Engineer: The target is a type I restriction modification DNA specificity domain-containing protein from Bacteroidota: MLNFKVRTYNSEKETPENSIFILSRGKNAGKPLFEPCPNCFILYCRNETEKENLYWIFYTLWKNGFFHPYLCGSVIDMLRLSELKKVLQKWIIPSFSKMEQNGKILQDIKAVYQLEQHYSKQLKQLAELRSVLVQKYYYKI

The starting nanobody, numbered sequentially along its chain, is: QVQLVESGGGLVQVGGSLRLSCVVSGSVDEDYVMGWYRQAPGKRREMVADIFASGSTEYAGSVKGRFTISRDNAKKTSYLQMNNVKPEDTGVYYCRLVDDGVYWGQGTQVTVSS

Folding the sequences together gives this model.
Amino acid sequence: MLNFKVRTYNSEKETPENSIFILSRGKNAGKPLFEPCPNCFILYCRNETEKENLYWIFYTLWKNGFFHPYLCGSVIDMLRLSELKKVLQKWIIPSFSKMEQNGKILQDIKAVYQLEQHYSKQLKQLAELRSVLVQKYYYKI
Amino acid sequence: QVQLVESGGGLVQVGGSLRLSCVVSGSVDEDYVMGWYRQAPGKRREMVADIFASGSTEYAGSVKGRFTISRDNAKKTSYLQMNNVKPEDTGVYYCRLVDDGVYWGQGTQVTVSS
């Protein structure tokens, strides 16, 4: 039995607190969200700490392509609820057996995320610099 | 379609014990979540306890150590064992179910007297 409740999101139903949402369609299928969208699953958990841990675990799995083997569809990628449950069984539930280490794992995941944001910002700044250099040399000549 | 029926409410003396029950009728998935919420006069409804299908539980800090939530999956029933009750435990206790949405019972009154 899962420690979480997971279902297809229905906007006509009341949404409990301590929920995250998982995209079900498109190139970003498996991406966690804090807000619902038309094509997502809802995952209800025990408390805010568990919600935050699950968000970052899902983010890491999605970012590293772990959902790719579980997608179907020929034109648009789709994640079925049954496949999401397989990801939960294989990757998420075993990590909860190590509850004393959740804080450290979360810190490591967040640190990697922060480094990725830093380097992404630097890449943007370098692209802007390159554009300025092109304008300077081509338009000055 | 999904209905929740609470029972076991009533008058209890300070320091006493009371057991609430909630029976689920209708079709629900095996991974449904049961819970108990309460509302004191003039206050907002607050969480008391949740129990997941796995048996994992969550409690409000004000009841931890005194209240115990449990469930019987065969009977589709949740129980709230209230021990060492205090005057602040007085209120209407609502059973809550999470399945394809959130469902509420009608509530049962618990009154703690000195």

Analyst: All structures and binding effects here are computational predictions, with no experimental measurements behind them.

Engineer: What does Phe52→Tyr do in the binder's CDR2?

Analyst: It is expected to hurt badly. Phe52 nestles against the target's Asn3, Phe4, Tyr44, Cys45 and Arg46, whereas the variant has no reliable binding pose. Perhaps this snug site cannot accommodate an added hydroxyl.

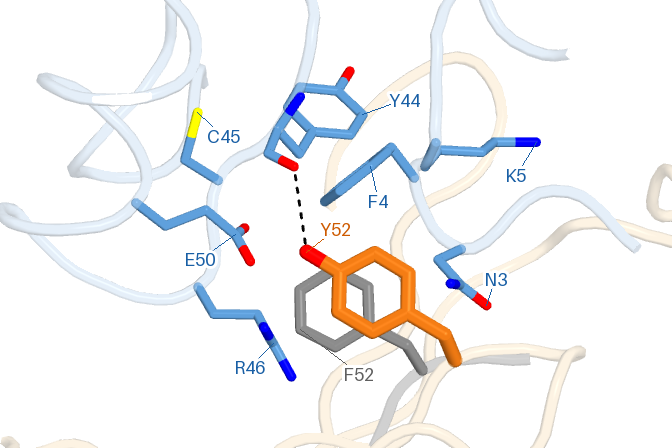
Phe52→Tyr near target Asn3, Phe4, Tyr44 and Arg46, with the old side chain gray, the new one orange and target residues blue. Each close-up shows one of several predicted models, with close polar atoms joined by dashes; the description keeps to bonds found in a majority of the models.

Engineer: How about Ala53→Tyr in CDR2 with Asp100→Glu in CDR3?

Analyst: The pair is expected to hurt greatly. Ala53 touches the target's Met1, and Asp100 forms a salt bridge with its Lys13. The variant cannot be placed with confidence, and either enlargement could be responsible.

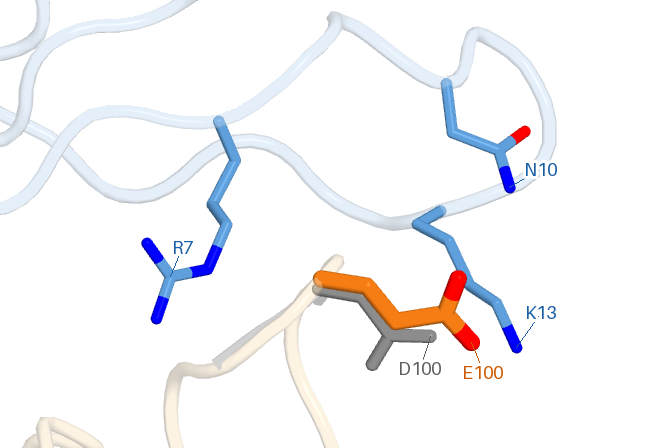
Asp100→Glu near target Arg7, Asn10 and Lys13.

Engineer: And Asp31→Asn in CDR1 with Val102→Lys in CDR3?

Analyst: Expect them to hurt severely. Asp31 pairs with the target's Lys5, while Val102 rests against its Glu14 and Pro16. Neutralizing the first and charging the second leaves no dependable pose, though their effects cannot be separated.

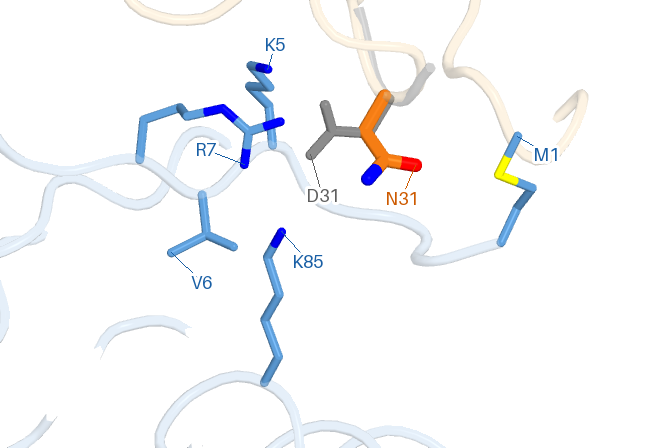
Asp31→Asn, overlaid on the earlier pose, near target Lys5, Arg7 and Lys85.

Engineer: What about Glu58→Ile in CDR2 and Arg96→Asn in CDR3?

Analyst: These are expected to hurt a great deal. Glu58 hydrogen-bonds to the target's Asn47, and Arg96 to its Tyr44. Isoleucine's side chain cannot make such bonds and asparagine may be too short, but the pose is too uncertain to tell.

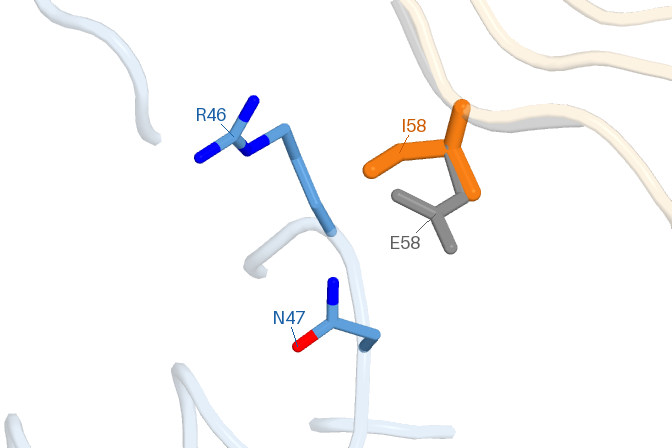
Glu58→Ile, overlaid on the earlier pose, near target Arg46 and Asn47.

Engineer: Suppose we combine Thr57→Lys in CDR2 with Asp99→Trp in CDR3.

Analyst: That is expected to hurt heavily. Thr57 only grazes the target's Arg46, while Asp99 forms a salt bridge with its Lys5. No convincing pose emerges; adding positive charge and removing an acid may both suit these basic neighbors poorly.

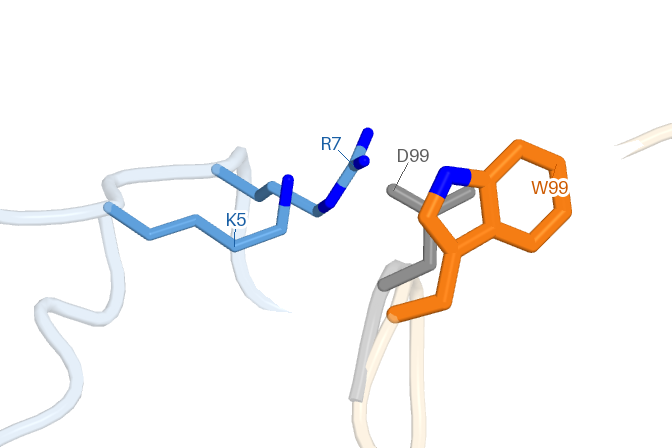
Asp99→Trp near target Lys5 and Arg7.

Engineer: What happens with Glu58→Tyr alone?

Analyst: It is expected to hurt. Tyrosine keeps the packing against the target's Arg46 and Asn47 but loses the hydrogen bond to Asn47, which may explain the setback.

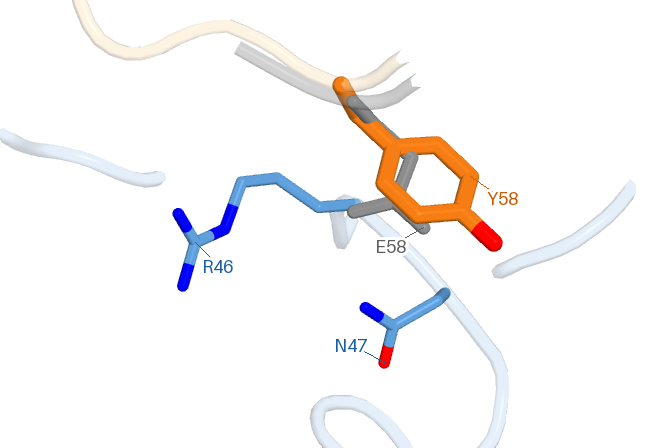
Glu58→Tyr beside target Arg46 and Asn47.

Engineer: And Asp100→Lys?

Analyst: This substitution is expected to hurt sharply. The salt bridge to the target's Lys13 gives way to an unreliable pose, plausibly because two positive side chains would repel each other.

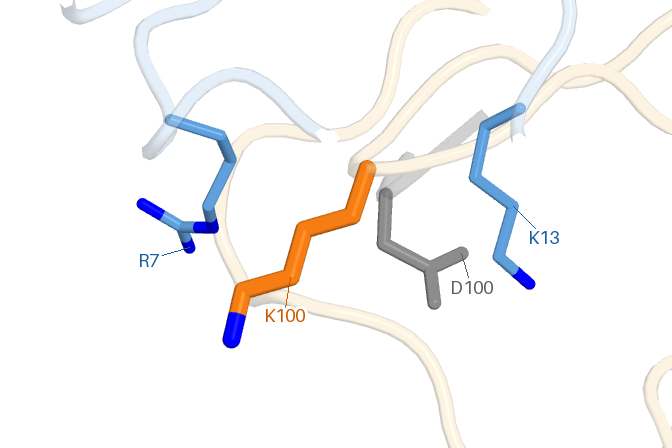
Asp100→Lys, overlaid on the earlier pose, near target Arg7 and Lys13.

Engineer: How does Thr57→Pro fare?

Analyst: It is expected to help, and becomes the current lead. Like threonine, proline merely brushes the target's Arg46. Elsewhere, binder Ser54 gains a backbone hydrogen bond with target Leu2, Asp31 reaches that same leucine, and Asp50 packs against target Arg46. Binder Phe52 and Glu58 lose packing with target Cys45 and Asn47, respectively. Proline restricts the backbone, so it may settle CDR2 into a more suitable shape.

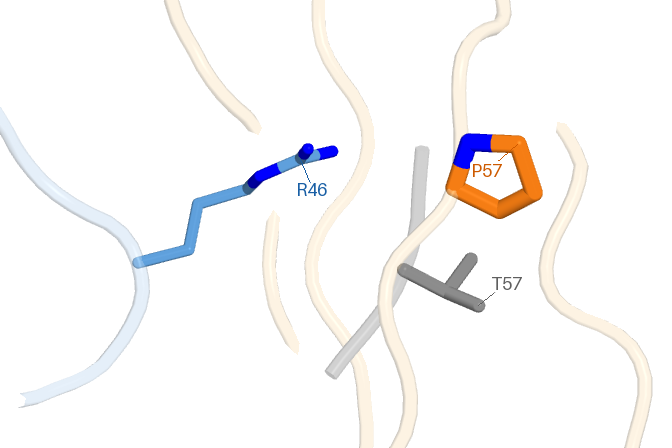
Thr57→Pro near target Arg46.

Engineer: What does Asp100→Glu do by itself on that lead?

Analyst: It is expected to make little difference, so Asp100 stays. Glutamate trades the salt bridge with the target's Lys13 for packing against it and a hydrogen bond to target Asn10. This casts suspicion on Ala53→Tyr in the earlier pair, although the background has changed.

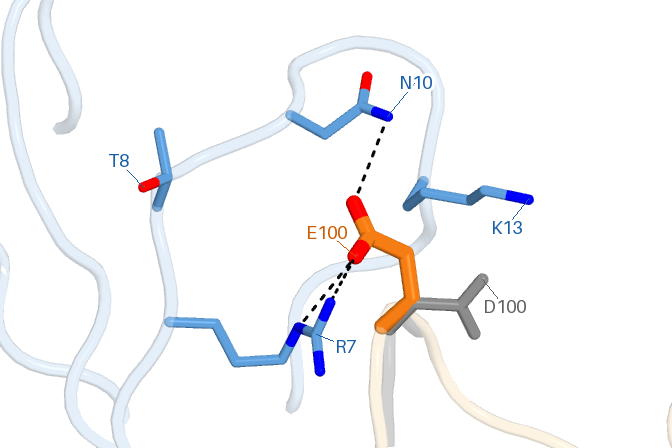
Asp100→Glu near target Arg7, Thr8, Asn10 and Lys13.

Engineer: And shortening an acid, with Glu58→Asp?

Analyst: No real change is expected, and it is not adopted. Aspartate still touches the target's Arg46 and hydrogen-bonds to its Asn47. The salt bridge that Glu58 makes with Arg46 in the current lead disappears, as does binder Val98's contact with target Tyr44, so both seem dispensable here.

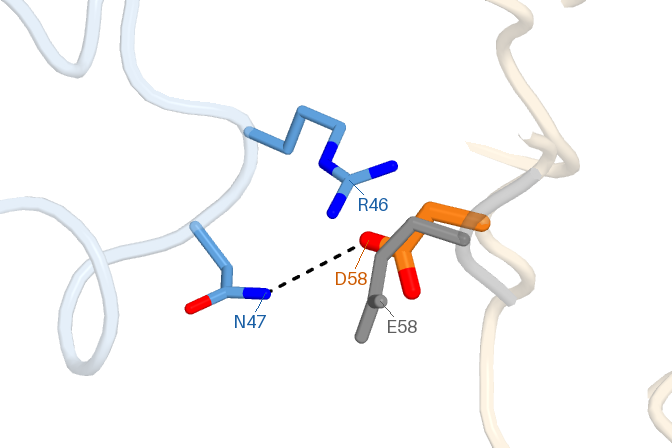
Glu58→Asp beside target Arg46 and Asn47.

Engineer: What about Ser54→Glu in CDR2?

Analyst: Expect it to hurt considerably. Ser54 sits against the target's Met1 and Asn3, hydrogen-bonding to Asn3 and the Leu2 backbone. With glutamate there is no trustworthy pose, suggesting that a longer, charged side chain disrupts this close fit.

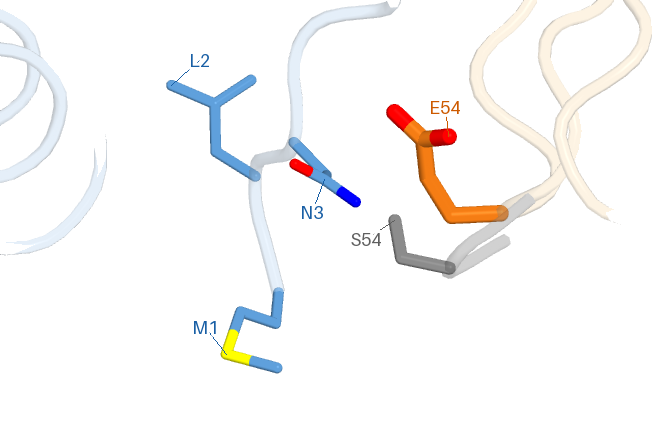
Ser54→Glu near target Met1, Leu2 and Asn3.

Engineer: Next door, what does Ala53→Val do?

Analyst: The expected effect is neutral, so alanine remains. Valine turns glancing contact with the target's Met1 and Leu2 into fuller hydrophobic packing, but binder Ser54 loses packing against target Asn3. The two may cancel.

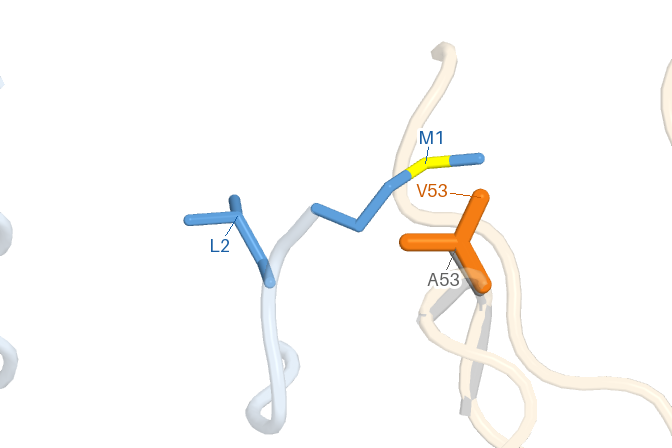
Ala53→Val beside target Met1 and Leu2.

Engineer: How about Asp31→Leu with Arg96→Trp?

Analyst: Together they are expected to hurt badly. Asp31 touches the target's Leu2 and pairs with its Lys5; Arg96 leans on and hydrogen-bonds to its Tyr44. Replacing both charges with hydrophobic groups leaves the pose unresolved, and neither substitution can be singled out.

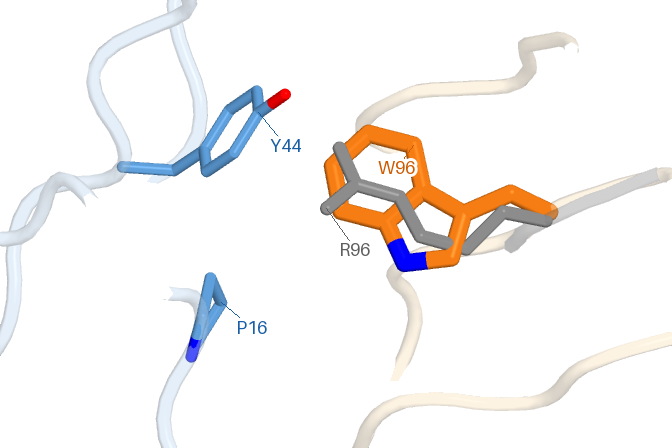
Arg96→Trp, overlaid on the earlier pose, near target Pro16 and Tyr44.

Engineer: And Ser56→Asn with Glu58→Tyr, both in CDR2?

Analyst: This variant is expected to help, and takes over as the current lead. Asn56 preserves serine's backbone hydrogen bond to the target's Arg46, adding packing and a hydrogen bond with its Asn3. Tyr58 gives up the salt bridge to Arg46 but lies against both it and target Asn47, this time keeping the Asn47 hydrogen bond.

Binder Asp50 now pairs with that arginine, and Val102 gains a backbone hydrogen bond to target Glu14 and contact with Thr15. Binder Arg96 and Val98 lose packing against target Tyr44. Tyr58 alone was unfavorable before Pro57 arrived, so its value may depend on its neighbors; neither new substitution can take sole credit.

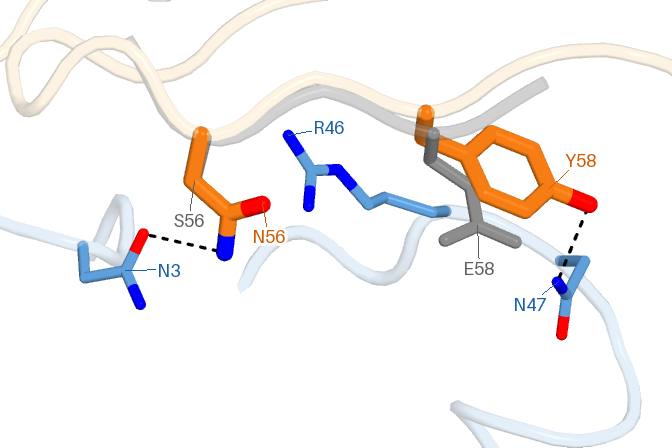
Ser56→Asn and Glu58→Tyr near target Asn3, Arg46 and Asn47.

Engineer: What does Asp50→Tyr do in CDR2?

Analyst: It is expected to hurt greatly. Asp50 touches two target residues, hydrogen-bonding to Tyr44 and forming a salt bridge with Arg46. Tyrosine yields no credible pose, probably because it removes the charge and crowds the site.

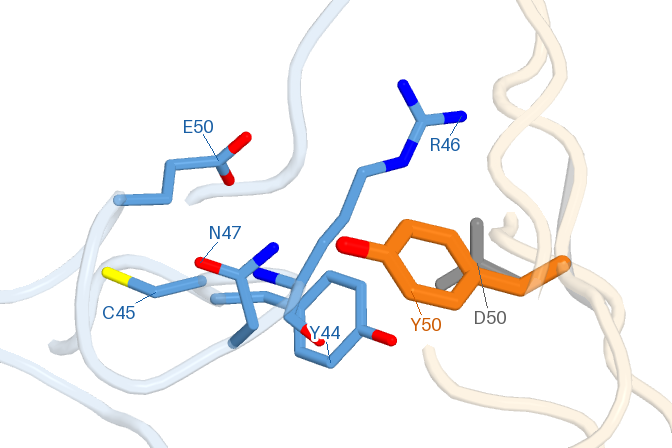
Asp50→Tyr, overlaid on the earlier pose, near target Tyr44, Arg46 and Asn47.

Engineer: And Val98→Phe in CDR3?

Analyst: Phenylalanine is expected to help, giving a new current lead. Valine packs only against the target's Pro16, while the ring also reaches its Lys5, Ile42 and Tyr44, apparently filling spare room on a largely hydrophobic patch. Nearby, binder Asp99 gains a salt bridge to target Arg7, which Asp100 now touches too.

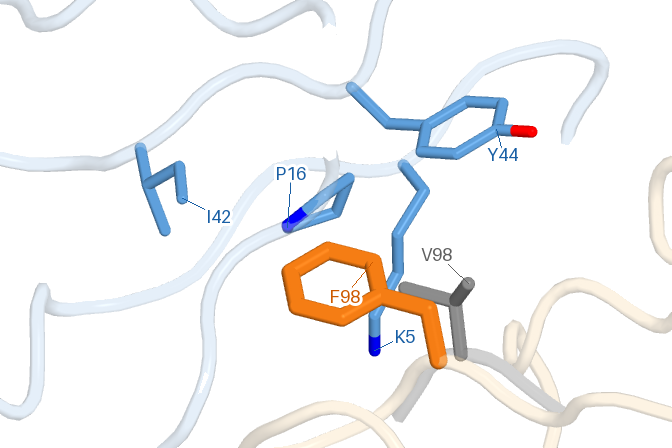
Val98→Phe among target Lys5, Pro16, Ile42 and Tyr44.

Engineer: How does Glu30→Pro in CDR1 fare?

Analyst: It is expected neither to help nor to hurt, and Glu30 stays. Packing against the target's Met1 dwindles to a light touch, suggesting this contact contributes little.

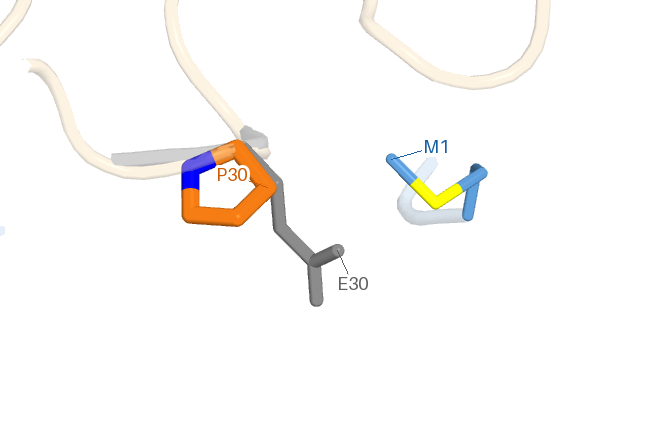
Glu30→Pro near target Met1.

Engineer: What about Asp99→Ile with Gly101→Ile in CDR3?

Analyst: Expect that combination to hurt severely. Asp99 forms salt bridges with the target's Lys5 and Arg7, while Gly101 skims its Lys13 and Glu14. The variant has no dependable pose; lost charge, a constrained loop or both could be responsible.

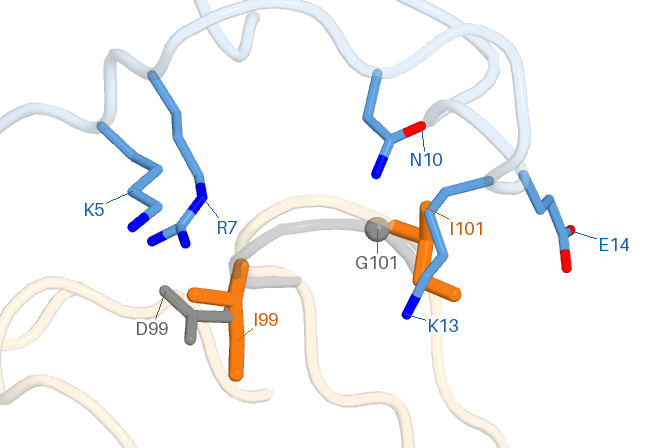
Asp99→Ile and Gly101→Ile, overlaid on the earlier pose, near target Lys5, Arg7, Lys13 and Glu14.

Engineer: Which design comes out best overall?

Analyst: The one carrying Ser56→Asn, Thr57→Pro, Glu58→Tyr and Val98→Phe. It is predicted to bind far better than the start, with a confidently modelled interface: QVQLVESGGGLVQVGGSLRLSCVVSGSVDEDYVMGWYRQAPGKRREMVADIFASGNPYYAGSVKGRFTISRDNAKKTSYLQMNNVKPEDTGVYYCRLFDDGVYWGQGTQVTVSS

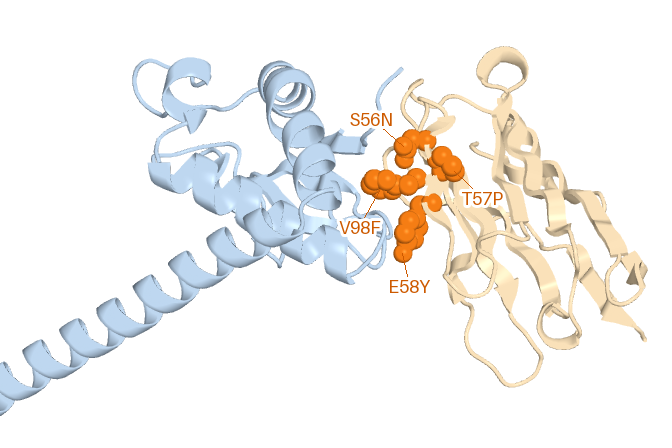
The final complex, with the target pale blue, the binder pale orange and side chains that differ from the start as orange spheres.

Engineer: So what does this target want from a binder?

Analyst: The predictions favor acids facing its basic residues: binder Asp29, Asp31 and Asp99 around target Lys5 and Arg7, Asp50 at Arg46, and either acid at binder position 100 near Lys13. Around target Tyr44, they favor hydrophobic packing from binder Phe52 and Phe98, with hydrogen bonds from Asp50 and Arg96.

In CDR2, they favor a small Ser54 against the target's first residues, a rigid Pro57 and, alongside it, the pairing of Asn56 and Tyr58, which offers hydrogen bonds near target Arg46 and Asn47. Modest variation is tolerated at binder positions 30 and 53, without evident gain.

They argue against tyrosine at binder positions 50 and 52, glutamate at 54 and lysine at 100. Replacing Asp31, Arg96 or Asp99 also looks risky, although that evidence comes only from paired substitutions.